A tyrosine set in an acidic loop lay at the heart of the site on the target, a eumetazoan cyclin-dependent kinases regulatory subunit. The binder was an antibody Fv, with its heavy chain (HC) and light chain (LC) each numbered sequentially. All structures and effects described here were predicted by computation, and none was tested in the laboratory.

Target sequence: MPTTTMQRLIAYSDKYEDDHFEYRHVVLPTELVKQVPRLHLMTETEWRNLGVQQSPGWVHYMIHNPEPHILLFRRTKP

Starting design: VH: QVQLVQSGAEVKKPGASVKVSCKAFGYTLTISLAHWVRQAPGQGLEWVGWIMHSDGPTNYAQKFQGRVTMTRDTSISTAYMELSRLRSDDTAVYYCARSDVIRKGDVIWGQGTMVTVSS VL: DIQMTQSPSSVSASVGDRVTIACRASESIGNKLNWYQQRPGKAPQLLIYAASNLVSGVPSRFSGSGSGTDFTLTINSLQPEDFATYYCQQYKKGKYTFGGGTKLEIK

Modelled complex:
């Protein structure tokens, strides 16, 4: 579990959406970037273990290789 | 400093298609919405849609759904808007704009591209 | 799509005047409203985001207020460079809609 200090350094974007999904970016501090898998998308357990705190239903859906400290999430709209 | 440069003016006949490009120069360009906004002569601004430059999701105004396609090429920092089945009331200046998703308030505009649709 | 009604469509004012421009949304948009300035022949420029936040470099004589459906842009002590057209823009639910614009002309 990351410290409370590291969790406070994680930044959450406002949501944006298309007709089917909501999207969000999560920006990690430098200390956590090396814990991000580069070759697979994270499960909910994995990104919660990094300290990301958001409601259930968010899916790590794409790896943005040029900027690995930025995590790309989406979830289905109701 | 970030700068958006658009392709040149176009003259088209009704029924044709037009594709406008918007190339970004400078730093901040991967996690932004690339908007297209048009303005008919003497008229107000009208939002056409956006594409998320980093990963490609699009969102179009209902009026343009089915006639507009937005794409991008991240390797050359360029966004595109293609509008098909043109009619005379599509005559307008077409602007691209980039809005930063993380740094709110950072919005940069291209110079505009005049598209004229006439018989 | 959410409709944005902007009023007045034009206003004449003198340097030094205070001007207020209104924008009304067809449904609640929270604070998801931007204000733009457009000088003749130029691209628009963002002045205010999220109803009330001034963009860096925008003079403090500009202010925005409101939430829900009713929003106001206020310009205190007009300067010569402020004579332009102003647009509100909503961005709730990922679609963007501009108001019809308010042309601010020198008296």
């Amino acid at each position: 579990m990351p410290t409370t200090t590291m969790q406070r350094l994680i930044a959450y974007s406002d949501k944006y959406e298309d007709d089917h999904f909501e999207y969000r970016h999560v920006v990690l501090p430098t200390e956590l970037v090396k814990q991000v898998p580069r070759l697979h998308l994270m499960t909910e357990t994995e990104w919660r273990n990094l300290g990301v705190q958001q409601s259930p239903g968010w899916v790590h859906y794409m790896i943005h290789n040029p900027e690995p400290h930025i995590l790309l999430f989406r979830r289905t709209k109701p | 400093q970030v700068q958006l440069v658009q392709s040149g003016a176009e003259v088209k006949k009704p029924g044709a298609s037009v594709k406008v490009s918007c190339k970004a120069f400078g730093y901040t360009l991967t996690i932004s919405l690339a908007h297209w906004v048009r303005q008919a002569p003497g008229q107000g601004l009208e939002w056409v849609g956006w594409i998320m430059h980093s990963d490609g999701p699009t969102n179009y105004a209902q009026k343009f759904q089915g006639r507009v396609t937005m794409t991008r090429d991240t390797s050359i920092s360029t966004a595109y808007m293609e509008l098909s089945r043109l009619r005379s009331d599509d005559t307008a200046v077409y602007y691209c704009a980039r809005s930063d998703v993380i740094r709110k308030g950072d919005v940069i505009w291209g110079q505009g591209t005049m598209v004229t649709v006439s018989s | 799509d959410i409709q944005m009604t902007q009023s007045p469509s034009s206003v004449s004012a003198s340097v030094g005047d205070r001007v207020t421009i209104a924008c009304r949304a067809s449904e609640s948009i929270g604070n998801k409203l931007n204000w733009y300035q457009q000088r003749p022949g130029k691209a628009p420029q963002l002045l205010i985001y999220a109803a009330s936040n001034l963009v860096s470099g925008v003079p403090s004589r500009f202010s925005g207020s409101g939430s829900g459906t009713d929003f106001t842009l206020t310009i205190n002590s007009l300067q010569p460079e402020d004579f332009a057209t102003y647009y509100c823009q909503q961005y709730k639910k990922g679609k963007y809609t501009f108001g019809g614009g308010t042309k601010l002309e020198i008296k």

Initially, that tyrosine, target Tyr16, met HC Met52 and HC Val101, while HC Lys104 and LC Lys95 formed salt bridges with target Asp14 and Asp19, respectively. The starting design served as the first lead.

The first step, HC M52W, replaced the CDR-H2 methionine resting against target Tyr16. It was predicted to be deleterious. No reliable binding pose emerged, so crowding by the rigid indole was only a possible explanation.

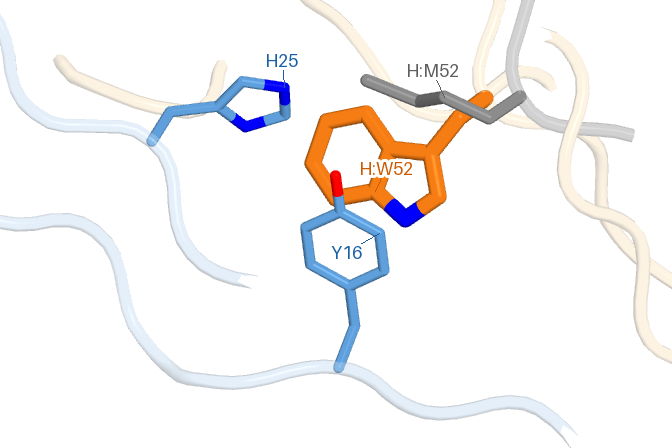
HC M52W beside target Tyr16 and His25, with the old side chain gray, the new one orange and target residues blue. Throughout, dashed lines are the polar contacts of just the one model drawn; the text counts only contacts that most of the models share.

HC S99A removed the hydroxyl from a CDR-H3 serine that had no persistent contact with the target. The prediction was neutral, and the lead stood. Alanine was equally unengaged, and HC Val101 lost target His25 at no apparent cost.

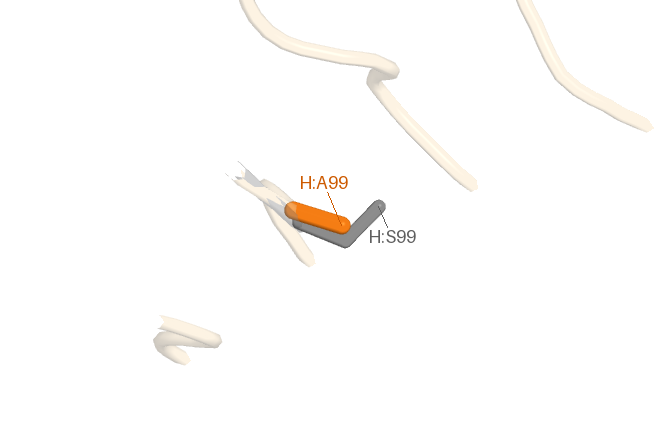
HC S99A, with no target residue near enough to be drawn.

In CDR-L3, LC K93R exchanged a lysine lying against target Glu17 for arginine. This substitution was predicted to be neutral and was not kept. Arginine preserved both the contact and the positive charge.

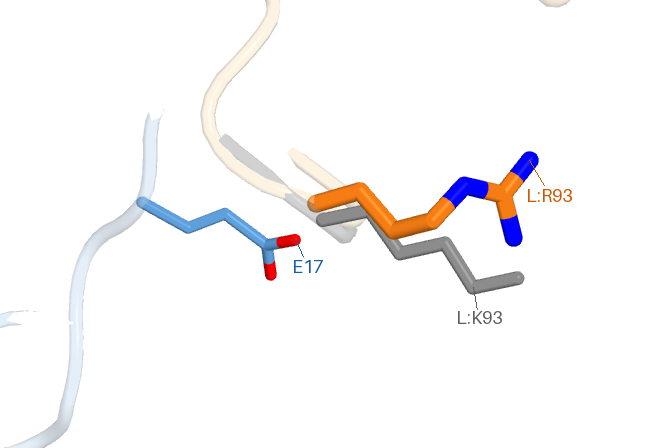
LC K93R beside target Glu17.

HC P57F put phenylalanine in place of the CDR-H2 proline that contacted target Tyr23. A deleterious effect was predicted. The complex could not be modelled with confidence, although the ring may have been too large for this position.

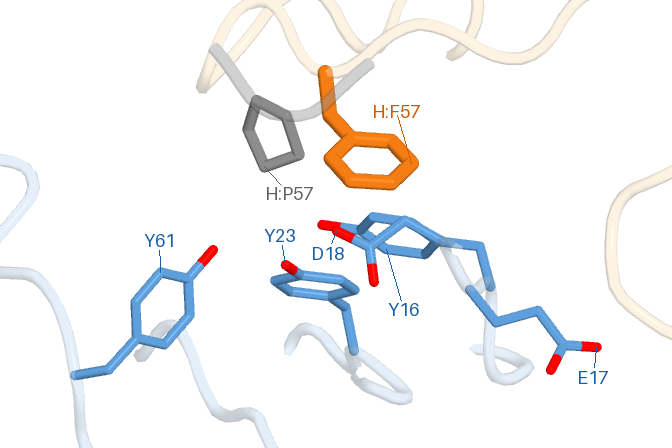
HC P57F among target Tyr16, Glu17, Asp18, Tyr23 and Tyr61.

HC M52N replaced the methionine against target Tyr16 with a short, polar amide. It was predicted to be deleterious and left the pose uncertain. Together with the tryptophan result, this suggested a preference for a flexible, nonpolar side chain of moderate size.

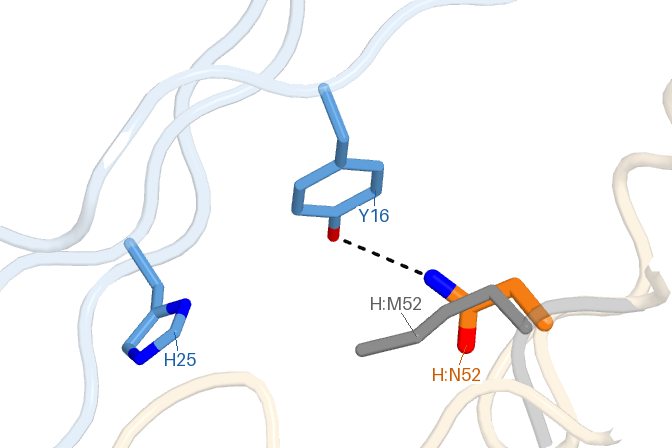
HC M52N beside target Tyr16 and His25.

In CDR-H1, HC I31M altered an isoleucine that touched target His25, His64 and Ile70. Predicted to be strongly beneficial, the variant became the current lead. Methionine lay across target strand residues His25, Val27 and Ile70, which its longer, unbranched chain probably fitted better. Elsewhere, HC Thr30 met target His64, HC Leu33 met target Tyr16, and HC Ser54 hydrogen-bonded to target His25, although HC Val101 lost target Tyr16 and His25.

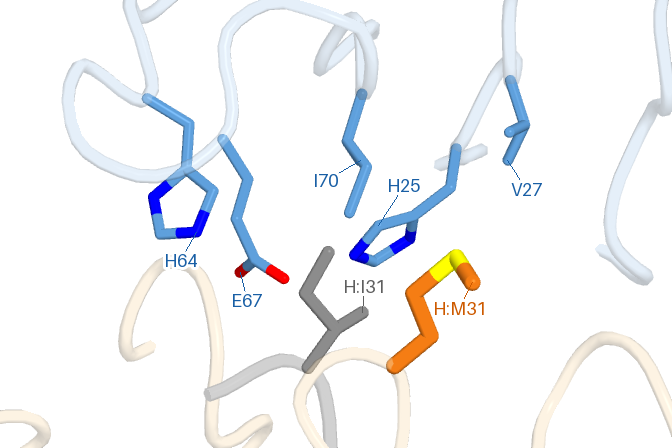
HC I31M among target His25, Val27, His64, Glu67 and Ile70.

HC T58A shortened a CDR-H2 threonine that only grazed target Asp18. The predicted effect was deleterious. Alanine grazed the same residue, so the contacts did not explain the result.

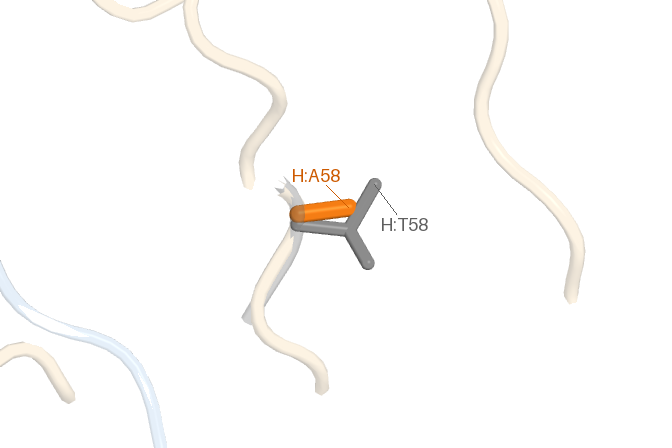
HC T58A, with no target residue close enough to appear.

HC D55E lengthened a CDR-H2 aspartate that hydrogen-bonded to target Tyr16 and Tyr61 and rested against Tyr61 and Met62. The change was predicted to be deleterious. Glutamate merely brushed target Met62, and HC Thr30 and Ser54 lost target His64 and His25, respectively; new contacts elsewhere did not compensate. Since the charge was unchanged, the extra methylene probably put the carboxylate out of register with the tyrosines.

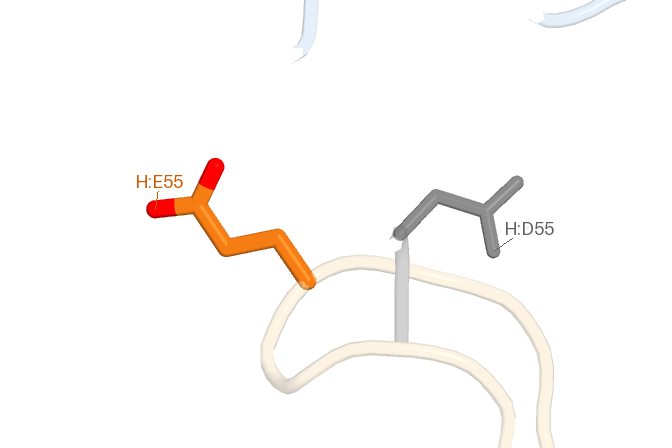
HC D55E, with the previous binder overlaid on the new pose and no target residue near enough to be drawn.

LC G94T added a branched side chain to a CDR-L3 glycine in marginal contact with target Glu17. It was predicted to be strongly deleterious. Threonine pressed against Glu17, while HC Leu33 lost target Tyr16, suggesting that bulk here disturbed the seating of the heavy chain.

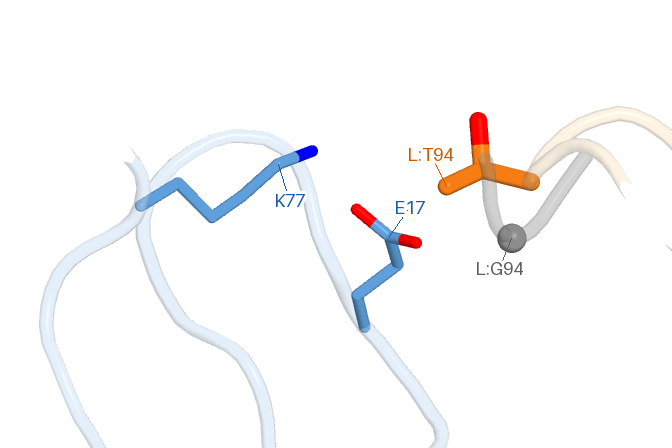
LC G94T near target Glu17 and Lys77.

HC W50R + S54Y replaced a CDR-H2 tryptophan lying against target Tyr16 and Glu17, along with the serine hydrogen-bonded to target His25. The pair was predicted to be strongly deleterious and yielded no dependable pose. Lost aromatic packing or a lost hydrogen bond could have contributed, but neither substitution was examined alone.

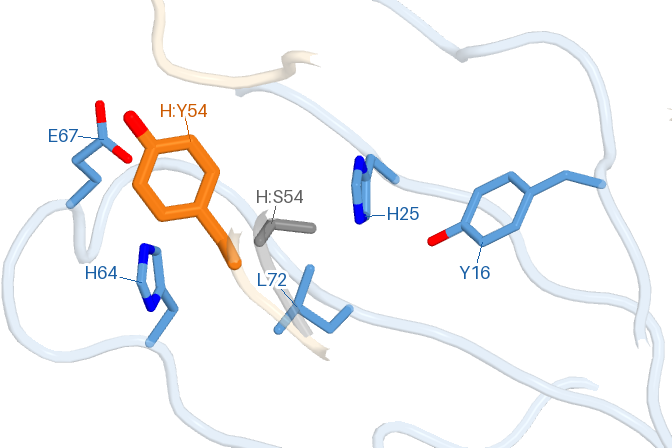
HC S54Y among target Tyr16, His25, His64, Glu67 and Leu72.

HC P57V + V101I changed the proline against target Tyr23 and the CDR-H3 valine that touched target Ser13 and shared a backbone hydrogen bond with Asp14. A strongly beneficial effect was predicted, and both substitutions entered the current lead. HC Val57 kept target Tyr23 and added Asp18, while HC Ile101 retained the valine's interactions and reached target Tyr16 and His25. HC Met52 lost target His25. Modest aliphatic changes seemed to fill the interface better, though the credit could not be divided.

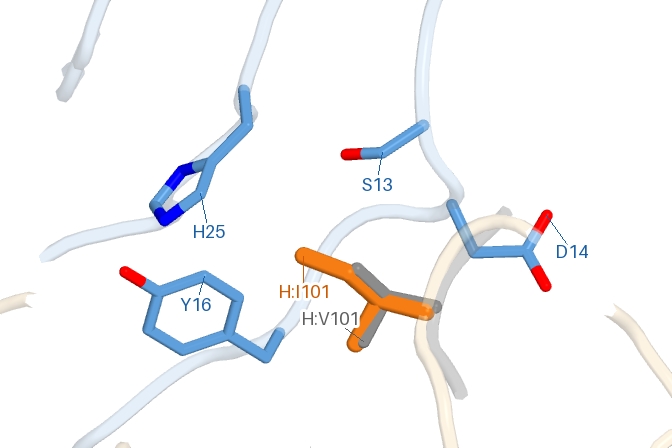
HC V101I beside target Ser13, Asp14, Tyr16 and His25.

LC G94Y placed tyrosine at the glycine that skimmed target Glu17. This step was predicted to be strongly deleterious. The tyrosine hydrogen-bonded to target Asp14 and lay against Asp14 and Tyr16. Despite further gains elsewhere, HC Ile101 lost its backbone bond to target Asp14, HC Trp50 lost target Glu17, and HC Asp55 no longer packed against target Tyr61. As with threonine, added bulk appeared to unsettle the heavy chain.

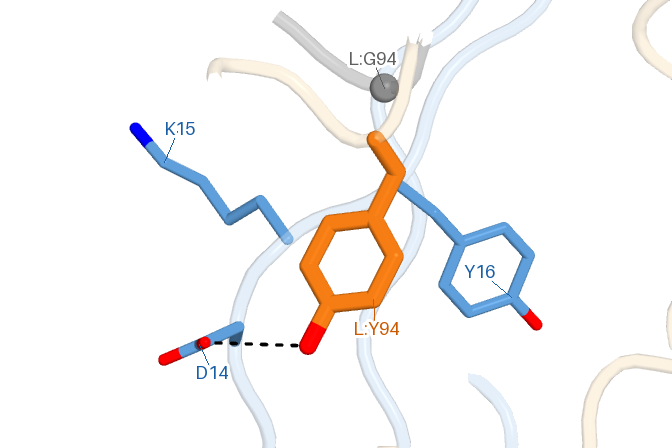
LC G94Y near target Asp14, Lys15 and Tyr16, with the previous binder overlaid on the new pose.

HC I101Y + LC K93F replaced the isoleucine engaging target Ser13, Asp14, Tyr16 and His25, and a lysine that by then only brushed target Glu17. The predicted outcome was strongly deleterious. HC Tyr101 contacted target Asp14, Lys15 and Tyr16 but lost Ser13, His25 and the backbone bond, whereas LC Phe93 remained peripheral. A poor fit of the tyrosine was plausible, but its effect was not isolated.

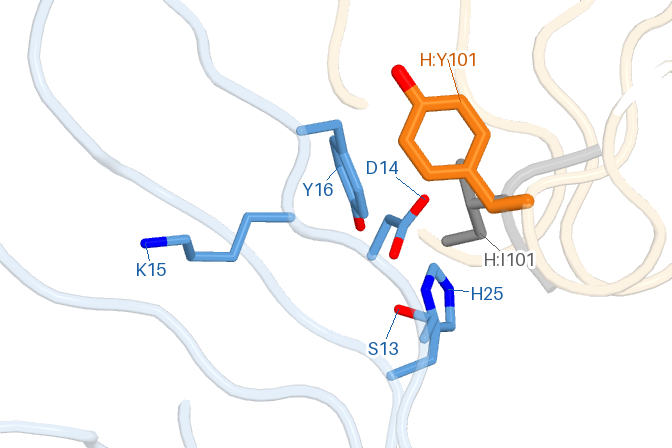
HC I101Y among target Ser13, Asp14, Lys15, Tyr16 and His25.

HC D55Y + LC G94R exchanged the aspartate bonded to target Tyr16 and Tyr61 and the glycine beside target Glu17. The combination was predicted to be strongly deleterious, with no trustworthy pose. Both positions had already responded poorly to enlargement, so either or both could have been responsible.

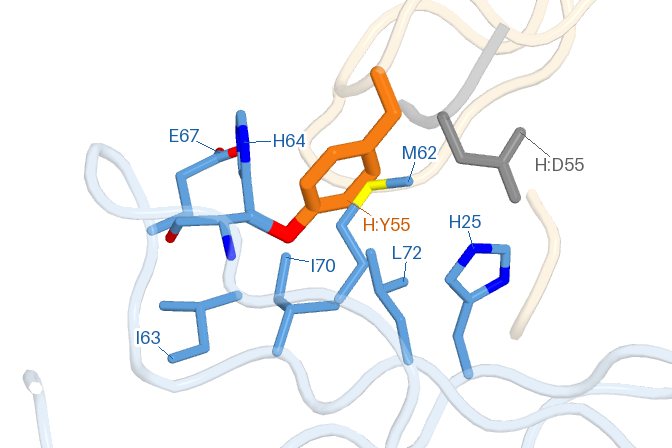
HC D55Y amid target residues including His25, Met62, His64 and Ile70.

LC K93G removed the lysine side chain at the fringe of target Glu17. It was predicted to be neutral and was not carried forward. Glycine made only glancing contact with target Glu17, Asp18 and Lys77, implying that the lysine contributed little.

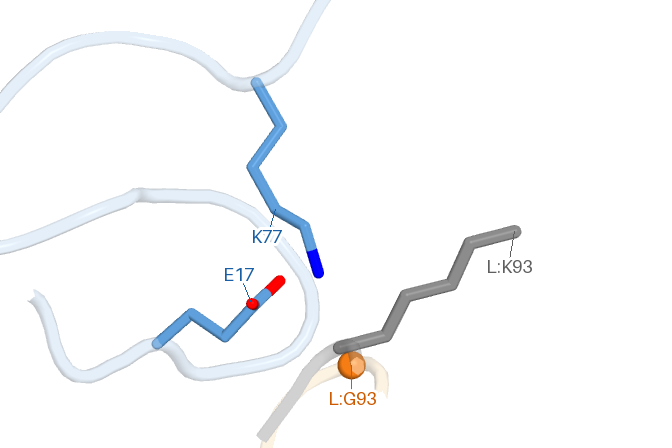
LC K93G near target Glu17 and Lys77.

In CDR-H3, HC I102F replaced an isoleucine that leaned on target Ser13. The effect was predicted to be neutral, leaving the current lead unchanged. Phenylalanine spread over target Ala11, Tyr12, Ser13 and Val27, and HC Asn59 gained target Asp18. The contacts did not reveal why this wider coverage brought no advantage.

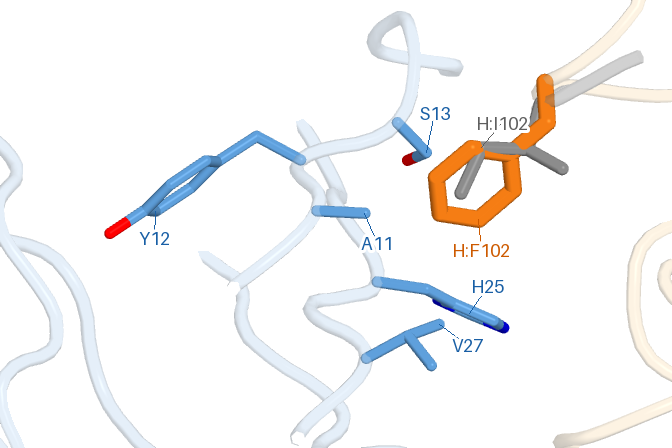
HC I102F among target Ala11, Tyr12, Ser13, His25 and Val27.

HC I102M exchanged the same isoleucine against target Ser13 for methionine. This was predicted to be beneficial and was retained. Methionine covered target Ala11, Tyr12 and Ser13, and HC Asn59 gained target Asp18, although HC Met31 lost target Val27. A flexible chain may have followed this loop more comfortably than a branched one or a rigid ring.

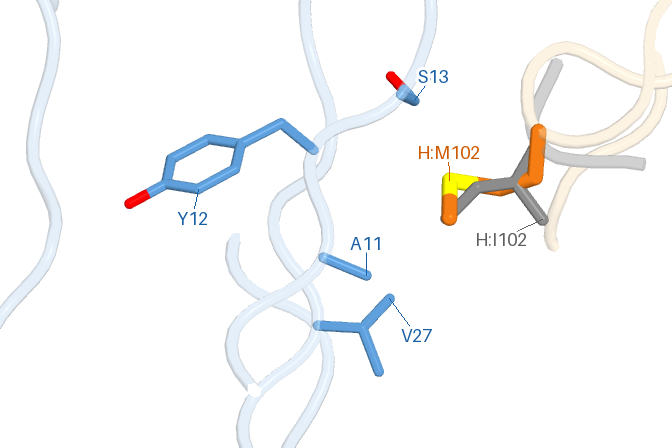
HC I102M beside target Ala11, Tyr12, Ser13 and Val27.

The best design overall carried HC I31M + P57V + V101I + I102M. It was predicted to be far better than the start, and its interface was modelled with confidence.

Final design: VH: QVQLVQSGAEVKKPGASVKVSCKAFGYTLTMSLAHWVRQAPGQGLEWVGWIMHSDGVTNYAQKFQGRVTMTRDTSISTAYMELSRLRSDDTAVYYCARSDIMRKGDVIWGQGTMVTVSS VL: DIQMTQSPSSVSASVGDRVTIACRASESIGNKLNWYQQRPGKAPQLLIYAASNLVSGVPSRFSGSGSGTDFTLTINSLQPEDFATYYCQQYKKGKYTFGGGTKLEIK

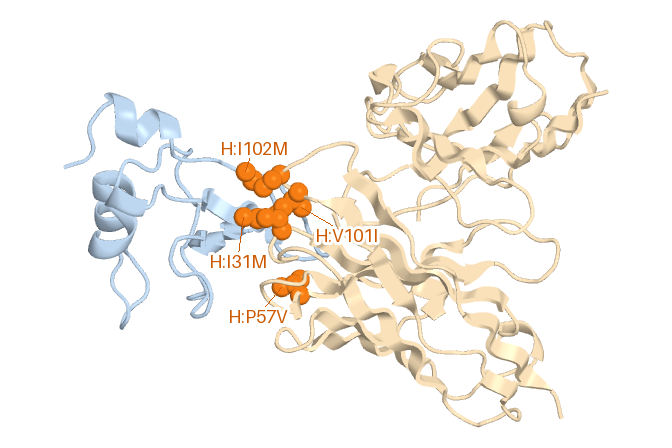
The whole final complex, with the target pale blue, the binder pale orange and side chains that differ from the start as orange spheres.

For this target, the predictions favored a binder that surrounded target Tyr16 with nonpolar side chains: HC Leu33, Trp50, Met52 and Ile101. Methionine was preferred at HC 31, against target His25 and Ile70, and at HC 102, along target Ala11 to Ser13, while HC Val57 and Ile101 were favored as a pair. Short polar residues supplied hydrogen bonds, notably HC Asp55 to target Tyr16 and Tyr61 and HC Ser54 to target His25. The acidic loop was held by the backbone bond from HC 101 and by the positive charges of HC Lys104 and LC Lys95.

LC 93 tolerated both arginine and glycine. By contrast, the predictions argued against enlarging LC Gly94, lengthening HC Asp55, trimming HC Thr58, and placing phenylalanine at HC 57 or either tryptophan or asparagine at HC 52. No variant with a newly introduced aromatic ring improved on its lead; the predicted gains all came from aliphatic or methionine side chains of moderate size.